A binder for lysozyme from Enterobacterales faced a problem of mixed chemistry. The site combined helices and loops, with hydrophobic side chains lying among charges and exposed backbone groups. Burying nonpolar surface is favorable, but each polar group taken out of water needs a new partner.

The target sequence was: MGQAAQFFRDDLSQFEVAVSSLVSVPLSQHQFDALVSFTFNLGESNLKNSTLLKKLNAGDYSGATEEFPRWNRADGRVVEGLTRRRLAERDMFLA

The starting design, an 89-residue minibinder, was: MNLLTLKEVKEIAENAVEKLIDDGFEVVSLLIMYNEEDDGTLSYAVHLDYKLPGSDEVKTAVISLTEKDKISTVRKMFSKLINEILAER

Computed backbone of the complex, before any changes:
Amino acid sequence: MGQAAQFFRDDLSQFEVAVSSLVSVPLSQHQFDALVSFTFNLGESNLKNSTLLKKLNAGDYSGATEEFPRWNRADGRVVEGLTRRRLAERDMFLA
Amino acid sequence: MNLLTLKEVKEIAENAVEKLIDDGFEVVSLLIMYNEEDDGTLSYAVHLDYKLPGSDEVKTAVISLTEKDKISTVRKMFSKLINEILAER
């Protein structure tokens, strides 16, 4: 219960810096938070090299939103929990 | 030139976490996520949740890589991560 809050603060700082350094276009607070959640789950190197970031930095916000659901596979299959997480991140980005 | 497969990434990750289990850590979850980028490159994220011996605190580590990374480099990344986790004891 309290573990998520403590861990969240320490890890978020690192990933907030990563998102700020890698994204070269304006972000709303919701867009920033969505990318931080994405990066925390998948790692900075994956954001850096992603089609999502490439589209976003080219000003294609709509195309970037479509990339979130693609990261829903693990261990050779679609994972429902990952799908829910990606869609929540996408919805936050769209807010 | 051989591209890293999901099977190879799983084997490296599983071997690495076995060292943690042997030293009394708890592996809460190990998940190998992946996605194919528009250029056809397969990207992997290895997400590890673990607990130090005797602790209830869940800690998280993530390794990012692609199928184009050299397997030797990936093995070194995992070895470095595991050694850092073991040092938290």
């Amino acid at each position: 219960m309290g573990q998520a809050a403590q861990f969240f603060r320490d890890d978020l700082s690192q990933f907030e810096v990563a998102v700020s350094s890698l994204v070269s276009v304006p972000l709303s607070q919701h867009q920033f938070d969505a990318l931080v959640s994405f990066t925390f789950n998948l790692g900075e190197s994956n954001l850096k090299n992603s089609t999502l970031l490439k589209k976003l930095n080219a000003g294609d916000y709509s195309g970037a939103t479509e990339e979130f659901p693609r990261w829903n596979r693990a261990d050779g299959r679609v994972v429902e929990g990952l799908t829910r997480r990606r869609l929540a991140e996408r919805d936050m980005f769209l807010a | 030139m051989n591209l890293l497969t999901l099977k190879e990434v799983k084997e490296i990750a599983e071997n690495a976490v076995e060292k943690l289990i042997d030293d009394g850590f708890e592996v809460v979850s190990l998940l190998i996520m992946y996605n194919e980028e528009d250029d056809g490159t397969l990207s992997y994220a290895v997400h590890l949740d673990y607990k130090l011996p005797g602790s209830d605190e869940v800690k998280t580590a993530v390794i990012s890589l692609t199928e184009k990374d050299k397997i030797s480099t990936v093995r070194k990344m995992f070895s470095k991560l595991i050694n850092e986790i073991l040092a938290e004891r």

All structures and effects were computed, and none was measured by experiment. Each variant was made from the running best and compared with it. Substitutions always refer to the binder.

Binding with Y34E, T41S and H47F was predicted to worsen. In the binder's first strand, Y34 had paired its backbone with target R73 and lain against R73, A74 and G76. In its second strand, H47 had touched target N41, while T41 had no steady partner. The variant could not be placed reliably, leaving the cause unresolved.

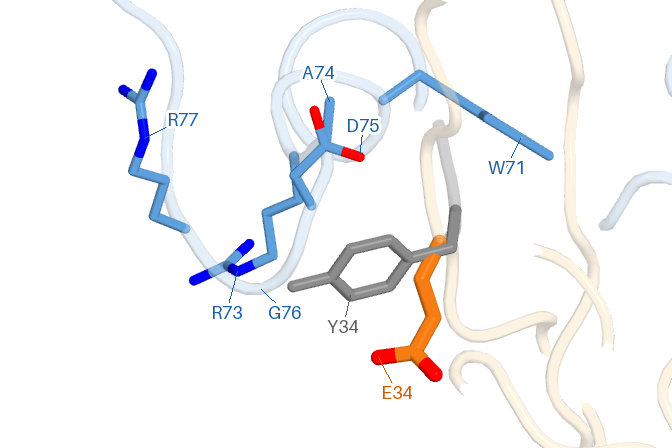
Y34E is laid onto the earlier pose near target R73, A74 and G76, with the old side chain gray, the new one orange and target residues blue. Each close-up shows one of several predicted models, with close polar atoms joined by dashes; the text goes by what most predictions agree on, which may be fewer bonds.

Per the model, E37M with E57K probably impaired recognition of the target. Binder E37, in the first strand, had hydrogen-bonded to the side chain and backbone of target T51, whereas binder E57 made no steady contact from its loop. No dependable complex emerged, but methionine would plausibly have forfeited those bonds.

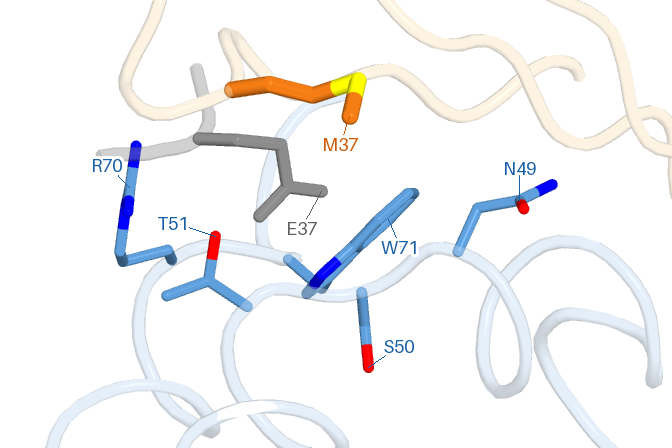
E37M is shown near target S50, T51 and R70.

The predicted outcome of Y34D with E57F was a more stable complex. Binder D34 kept the backbone pairing with target R73, added a salt bridge to it and hydrogen-bonded to the backbone of target G76. Binder D38 also gained a salt bridge with target R70. Since F57 found no steady partner, the short carboxylate seemed the likelier contributor, although it was not tested alone. Both substitutions were carried forward.

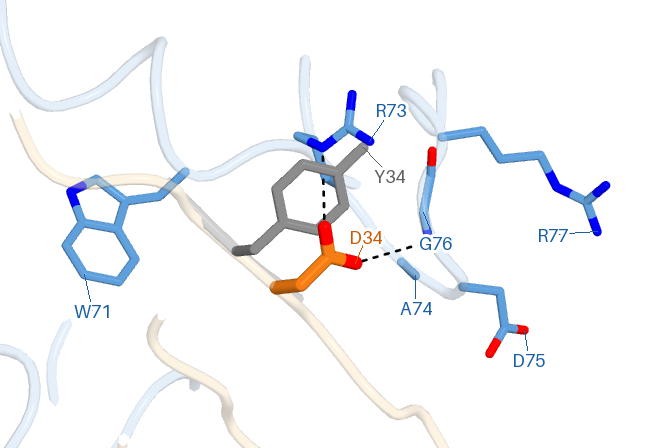
Y34D is shown beside target R73, D75 and G76.

As a variant of the running best, the combination of E36D, E37D and D69M was predicted to bind about equally well. The three positions lost their respective contacts with target R70, T51 and A4, while binder M33 gained packing against target R73 and binder S64 a hydrogen bond to the backbone of target L42. These gains may have offset the losses. The variant was not retained.

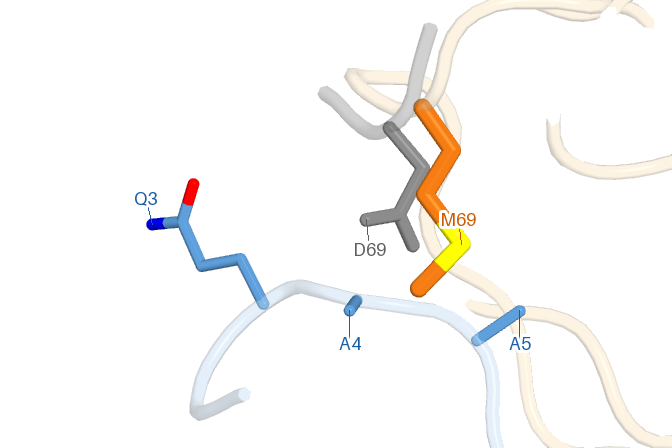
D69M is shown near target Q3, A4 and A5.

M33Y with L81F was predicted to disfavor complex formation strongly. Binder M33, in the first strand, had nestled among target N41, L42 and L82, and binder L81, in the second helix, had met target F7 and R9. Rigid rings may have fitted poorly where aliphatic chains had sat, though the variant gave no trustworthy structure to inspect.

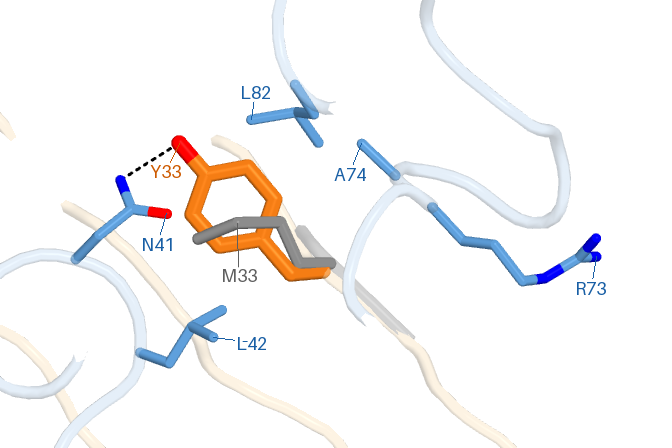
M33Y is shown among target N41, L42 and L82.

Modelled binding with M33L, D69S and M77F worsened sharply. Besides altering position 33, this variant changed a loop residue touching target A4 and a helical methionine resting on target A5, Q6 and F7. Its placement was again uncertain. Both replacements of binder M33 were consistent with a need for a flexible, unbranched chain, but neither isolated it.

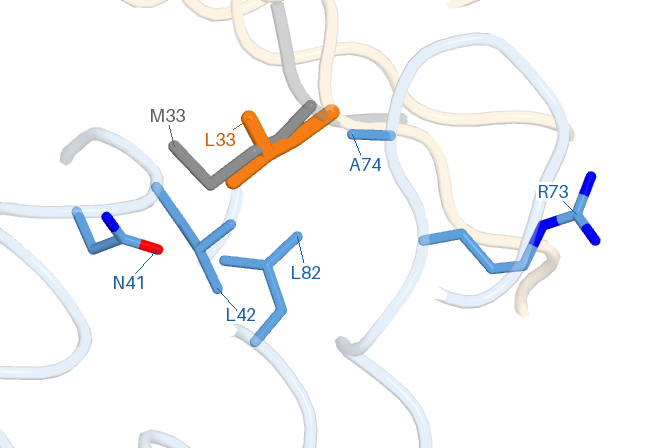
M33L is shown with target N41, L42 and L82.

Per the model, D34L with Y50D probably impaired recognition severely. Leucine could not reproduce the salt bridge from binder D34 to target R73. Binder Y50 had only grazed target R9, although an aspartate there might have disturbed the binder's second strand. Without a reliable complex, these explanations could not be separated.

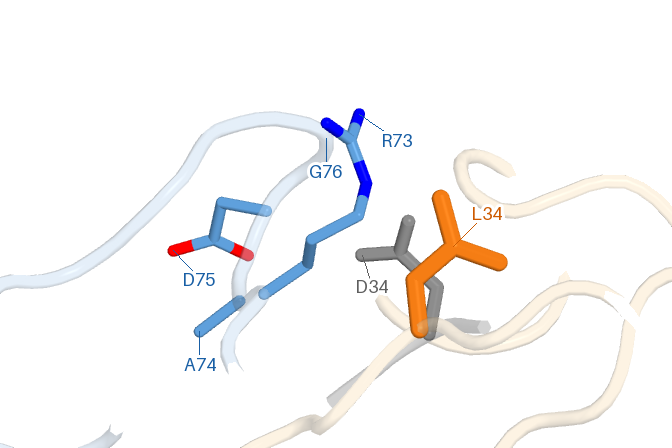
D34L is laid onto the earlier pose beside target R73, A74, D75 and G76.

The computed outcome of S43L with T60S was a much more stable complex. In the binder's second strand, S43 had only brushed target N46 and W71, whereas leucine packed against N49 and W71, probably burying more of the indole ring. In its third strand, S60 kept contact with target F40 but lost threonine's hydrogen bonds to target D10. Binder H47 also gained packing and a hydrogen bond with target F40. Both substitutions joined the running best.

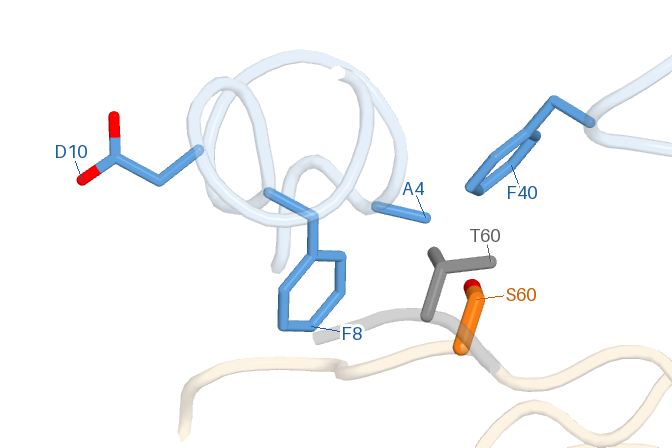
T60S is shown near target D10 and F40.

As a variant of this design, L31Q with D49Y was predicted to be a far weaker binder. Binder L31, in the first strand, had spanned target A74 and L82, but glutamine retained only A74. Binder Y49 made no steady contact, and binder S60 lost target F40. A polar amide probably suited the nonpolar patch poorly.

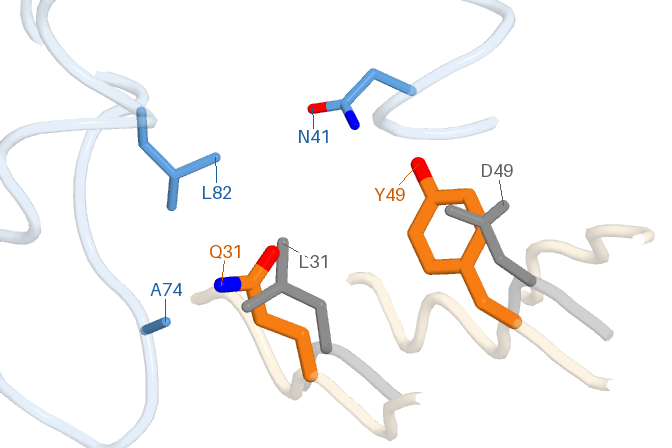
L31Q and D49Y are shown with target N41, A74 and L82.

H47K with D49Y likely disfavored complex formation in the model. Binder H47 had lain against target F40 and hydrogen-bonded to the backbones of F40 and N41. Lysine kept only the bond to F40, and the new tyrosine scarcely reached target N41. Losing the ring offered one explanation, but D49Y, shared with the preceding variant, may also have been costly.

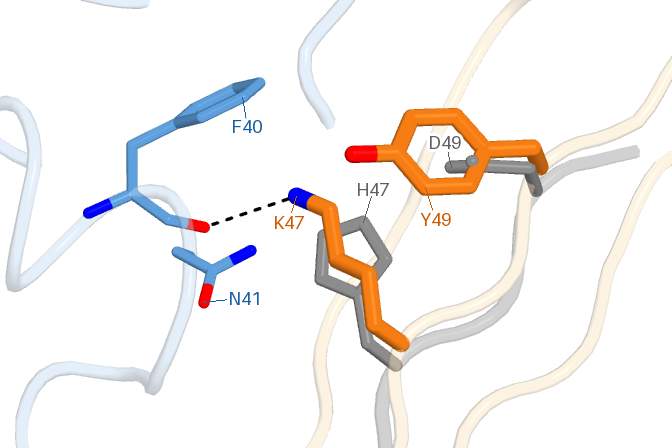
H47K and D49Y are shown beside target F40 and N41.

Binding with D23E, L31M and D38S was predicted to improve. Binder M31 preserved the contacts with target A74 and L82, while E23, in the binder's first helix, had no steady partner. The change at loop position 38 exchanged a salt bridge with target R70 for a hydrogen bond to target T51. Binder N35 gained bonds to the backbones of target N72 and R73, although binder D34 lost its salt bridge. Well-placed hydrogen bonds apparently could compensate for charge pairs. All three substitutions were kept.

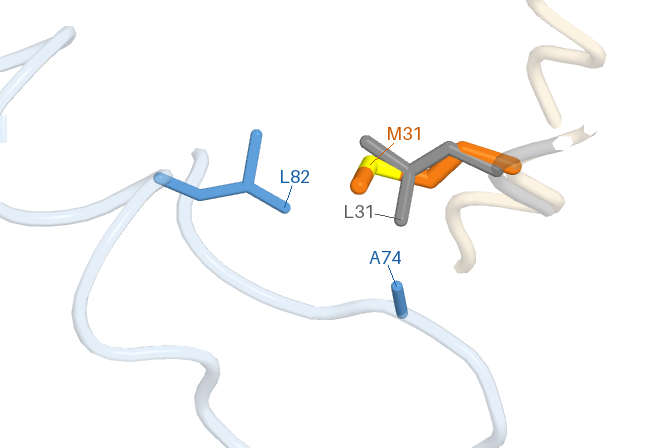
L31M is shown against target A74 and L82.

Per the model, V58Q with S60G probably impaired recognition. Loop position 58 had no steady contact before or after, but glycine gave up serine's contact with target F40 and only skimmed target D11. Binder M31 also lost target L82, and binder H47 its bond to target F40. Glycine's flexibility may have loosened the third strand and its neighbors.

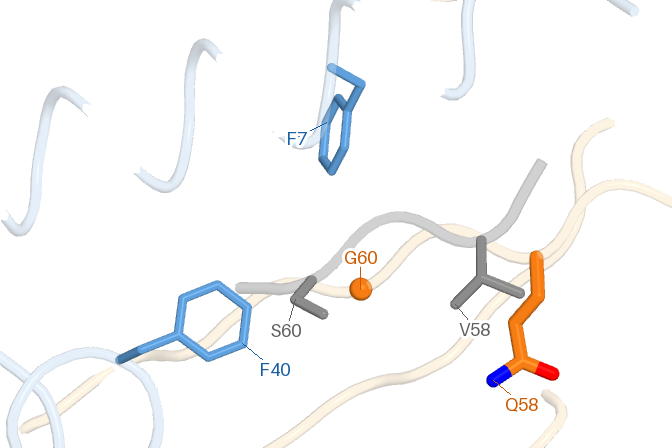
S60G and V58Q are shown near target F7 and F40.

The predicted outcome of M31V with N35E was a greatly destabilized complex. Valine, apparently too short, lost target L82 and hardly reached A74. Binder E35, in the first strand, formed a salt bridge with target R70 but surrendered the bonds to the backbones of target N72 and R73. Added charge pairing evidently did not make up for the losses.

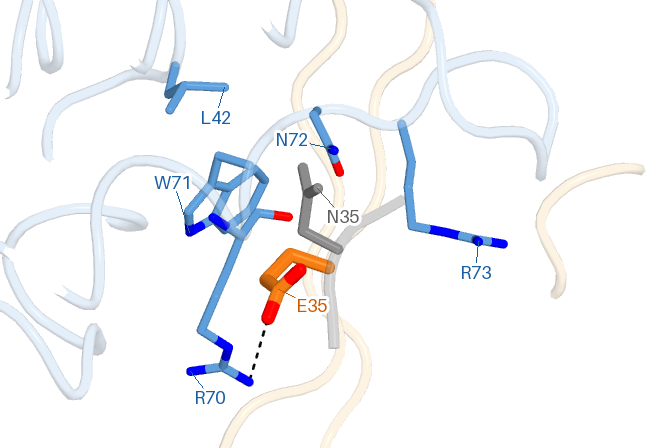
N35E is shown among target R70, W71, N72 and R73.

As a variant of the running best, H47M with V58L was a weaker predicted binder. Methionine still lay against target F40 but made neither of histidine's hydrogen bonds, and binder L58 found no steady partner. This suggested that packing alone was insufficient at position 47.

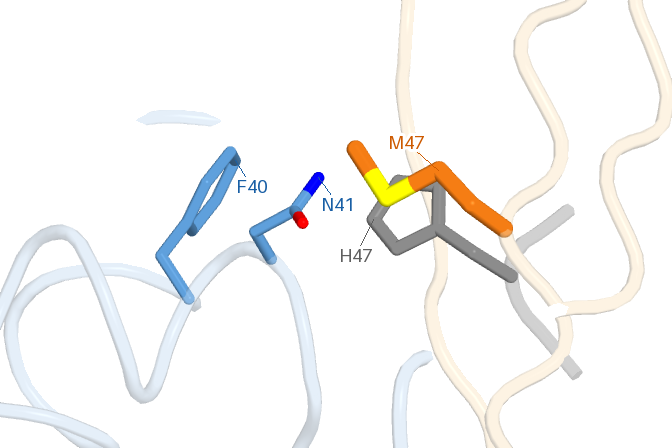
H47M is shown beside target F40 and N41.

D34A with G54N was computed to disfavor complex formation strongly. Alanine retained the backbone pairing with target R73 but lost the bonds that aspartate had by then made to the backbones of target D75 and G76. Loop position 54 made no steady contact in either form, so the missing carboxylate was the likelier cause, although replacing glycine could have strained the binder.

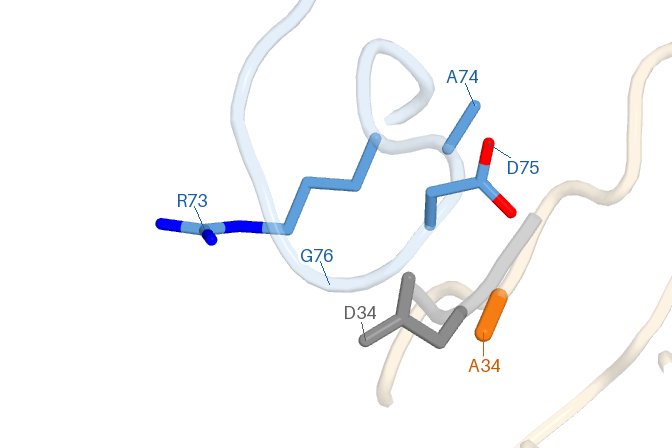
D34A is shown with target R73, D75 and G76.

Binding with D34N, N35F and F57L was predicted to worsen. Binder N34 kept the bond to target G76 but not that to D75. Binder F35 rested on target R70 and W71 without asparagine's hydrogen bonds, and binder L57 lacked a contact that phenylalanine had acquired with target F7. Any of these losses could have contributed.

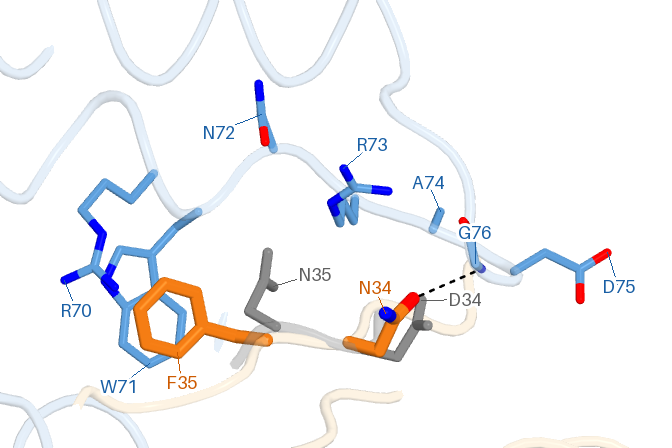
D34N and N35F are shown along target residues R70 to G76.

The best design overall carried D23E, L31M, Y34D, D38S, S43L, E57F and T60S. Its interface was modelled with confidence, and it was predicted to bind far better than the starting design.

Its sequence was: MNLLTLKEVKEIAENAVEKLIDEGFEVVSLMIMDNEESDGTLLYAVHLDYKLPGSDFVKSAVISLTEKDKISTVRKMFSKLINEILAER

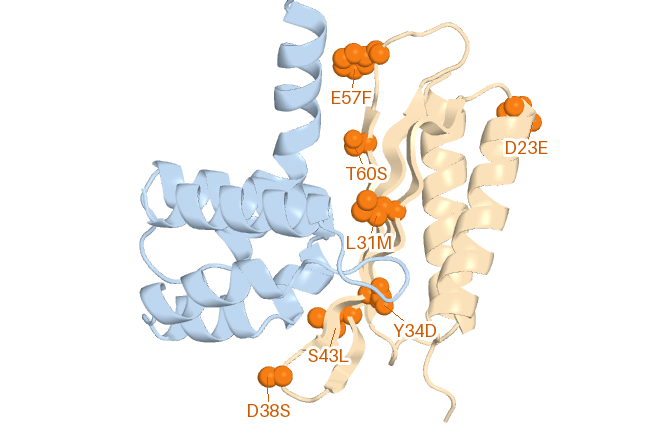
The final complex is shown with the target pale blue, the binder pale orange and the side chains that differ from the start as orange spheres.

Taken together, the predictions favored a binder strand that paired its backbone with the target loop at R73 and D75. Short polar side chains reinforced this pairing, with binder D34 and N35 hydrogen-bonding to the loop's backbone, while binder E37 and S38 engaged target T51. Nonpolar contact came from methionine or leucine at binder position 31 against target A74 and L82, methionine at 33 against target L42 and L82, and leucine at 43 against target W71. Beside target F40, the favored residues were histidine at binder position 47, which both packed and hydrogen-bonded, and serine at 60.

Because substitutions came in groups, the preference at each position remained an inference. With that caution, the predictions argued against glutamine or valine at binder position 31, tyrosine or leucine at 33, glycine at 60, and replacements that sacrificed the hydrogen bonds of binder D34, N35 or H47 to the target backbone, even in exchange for a salt bridge.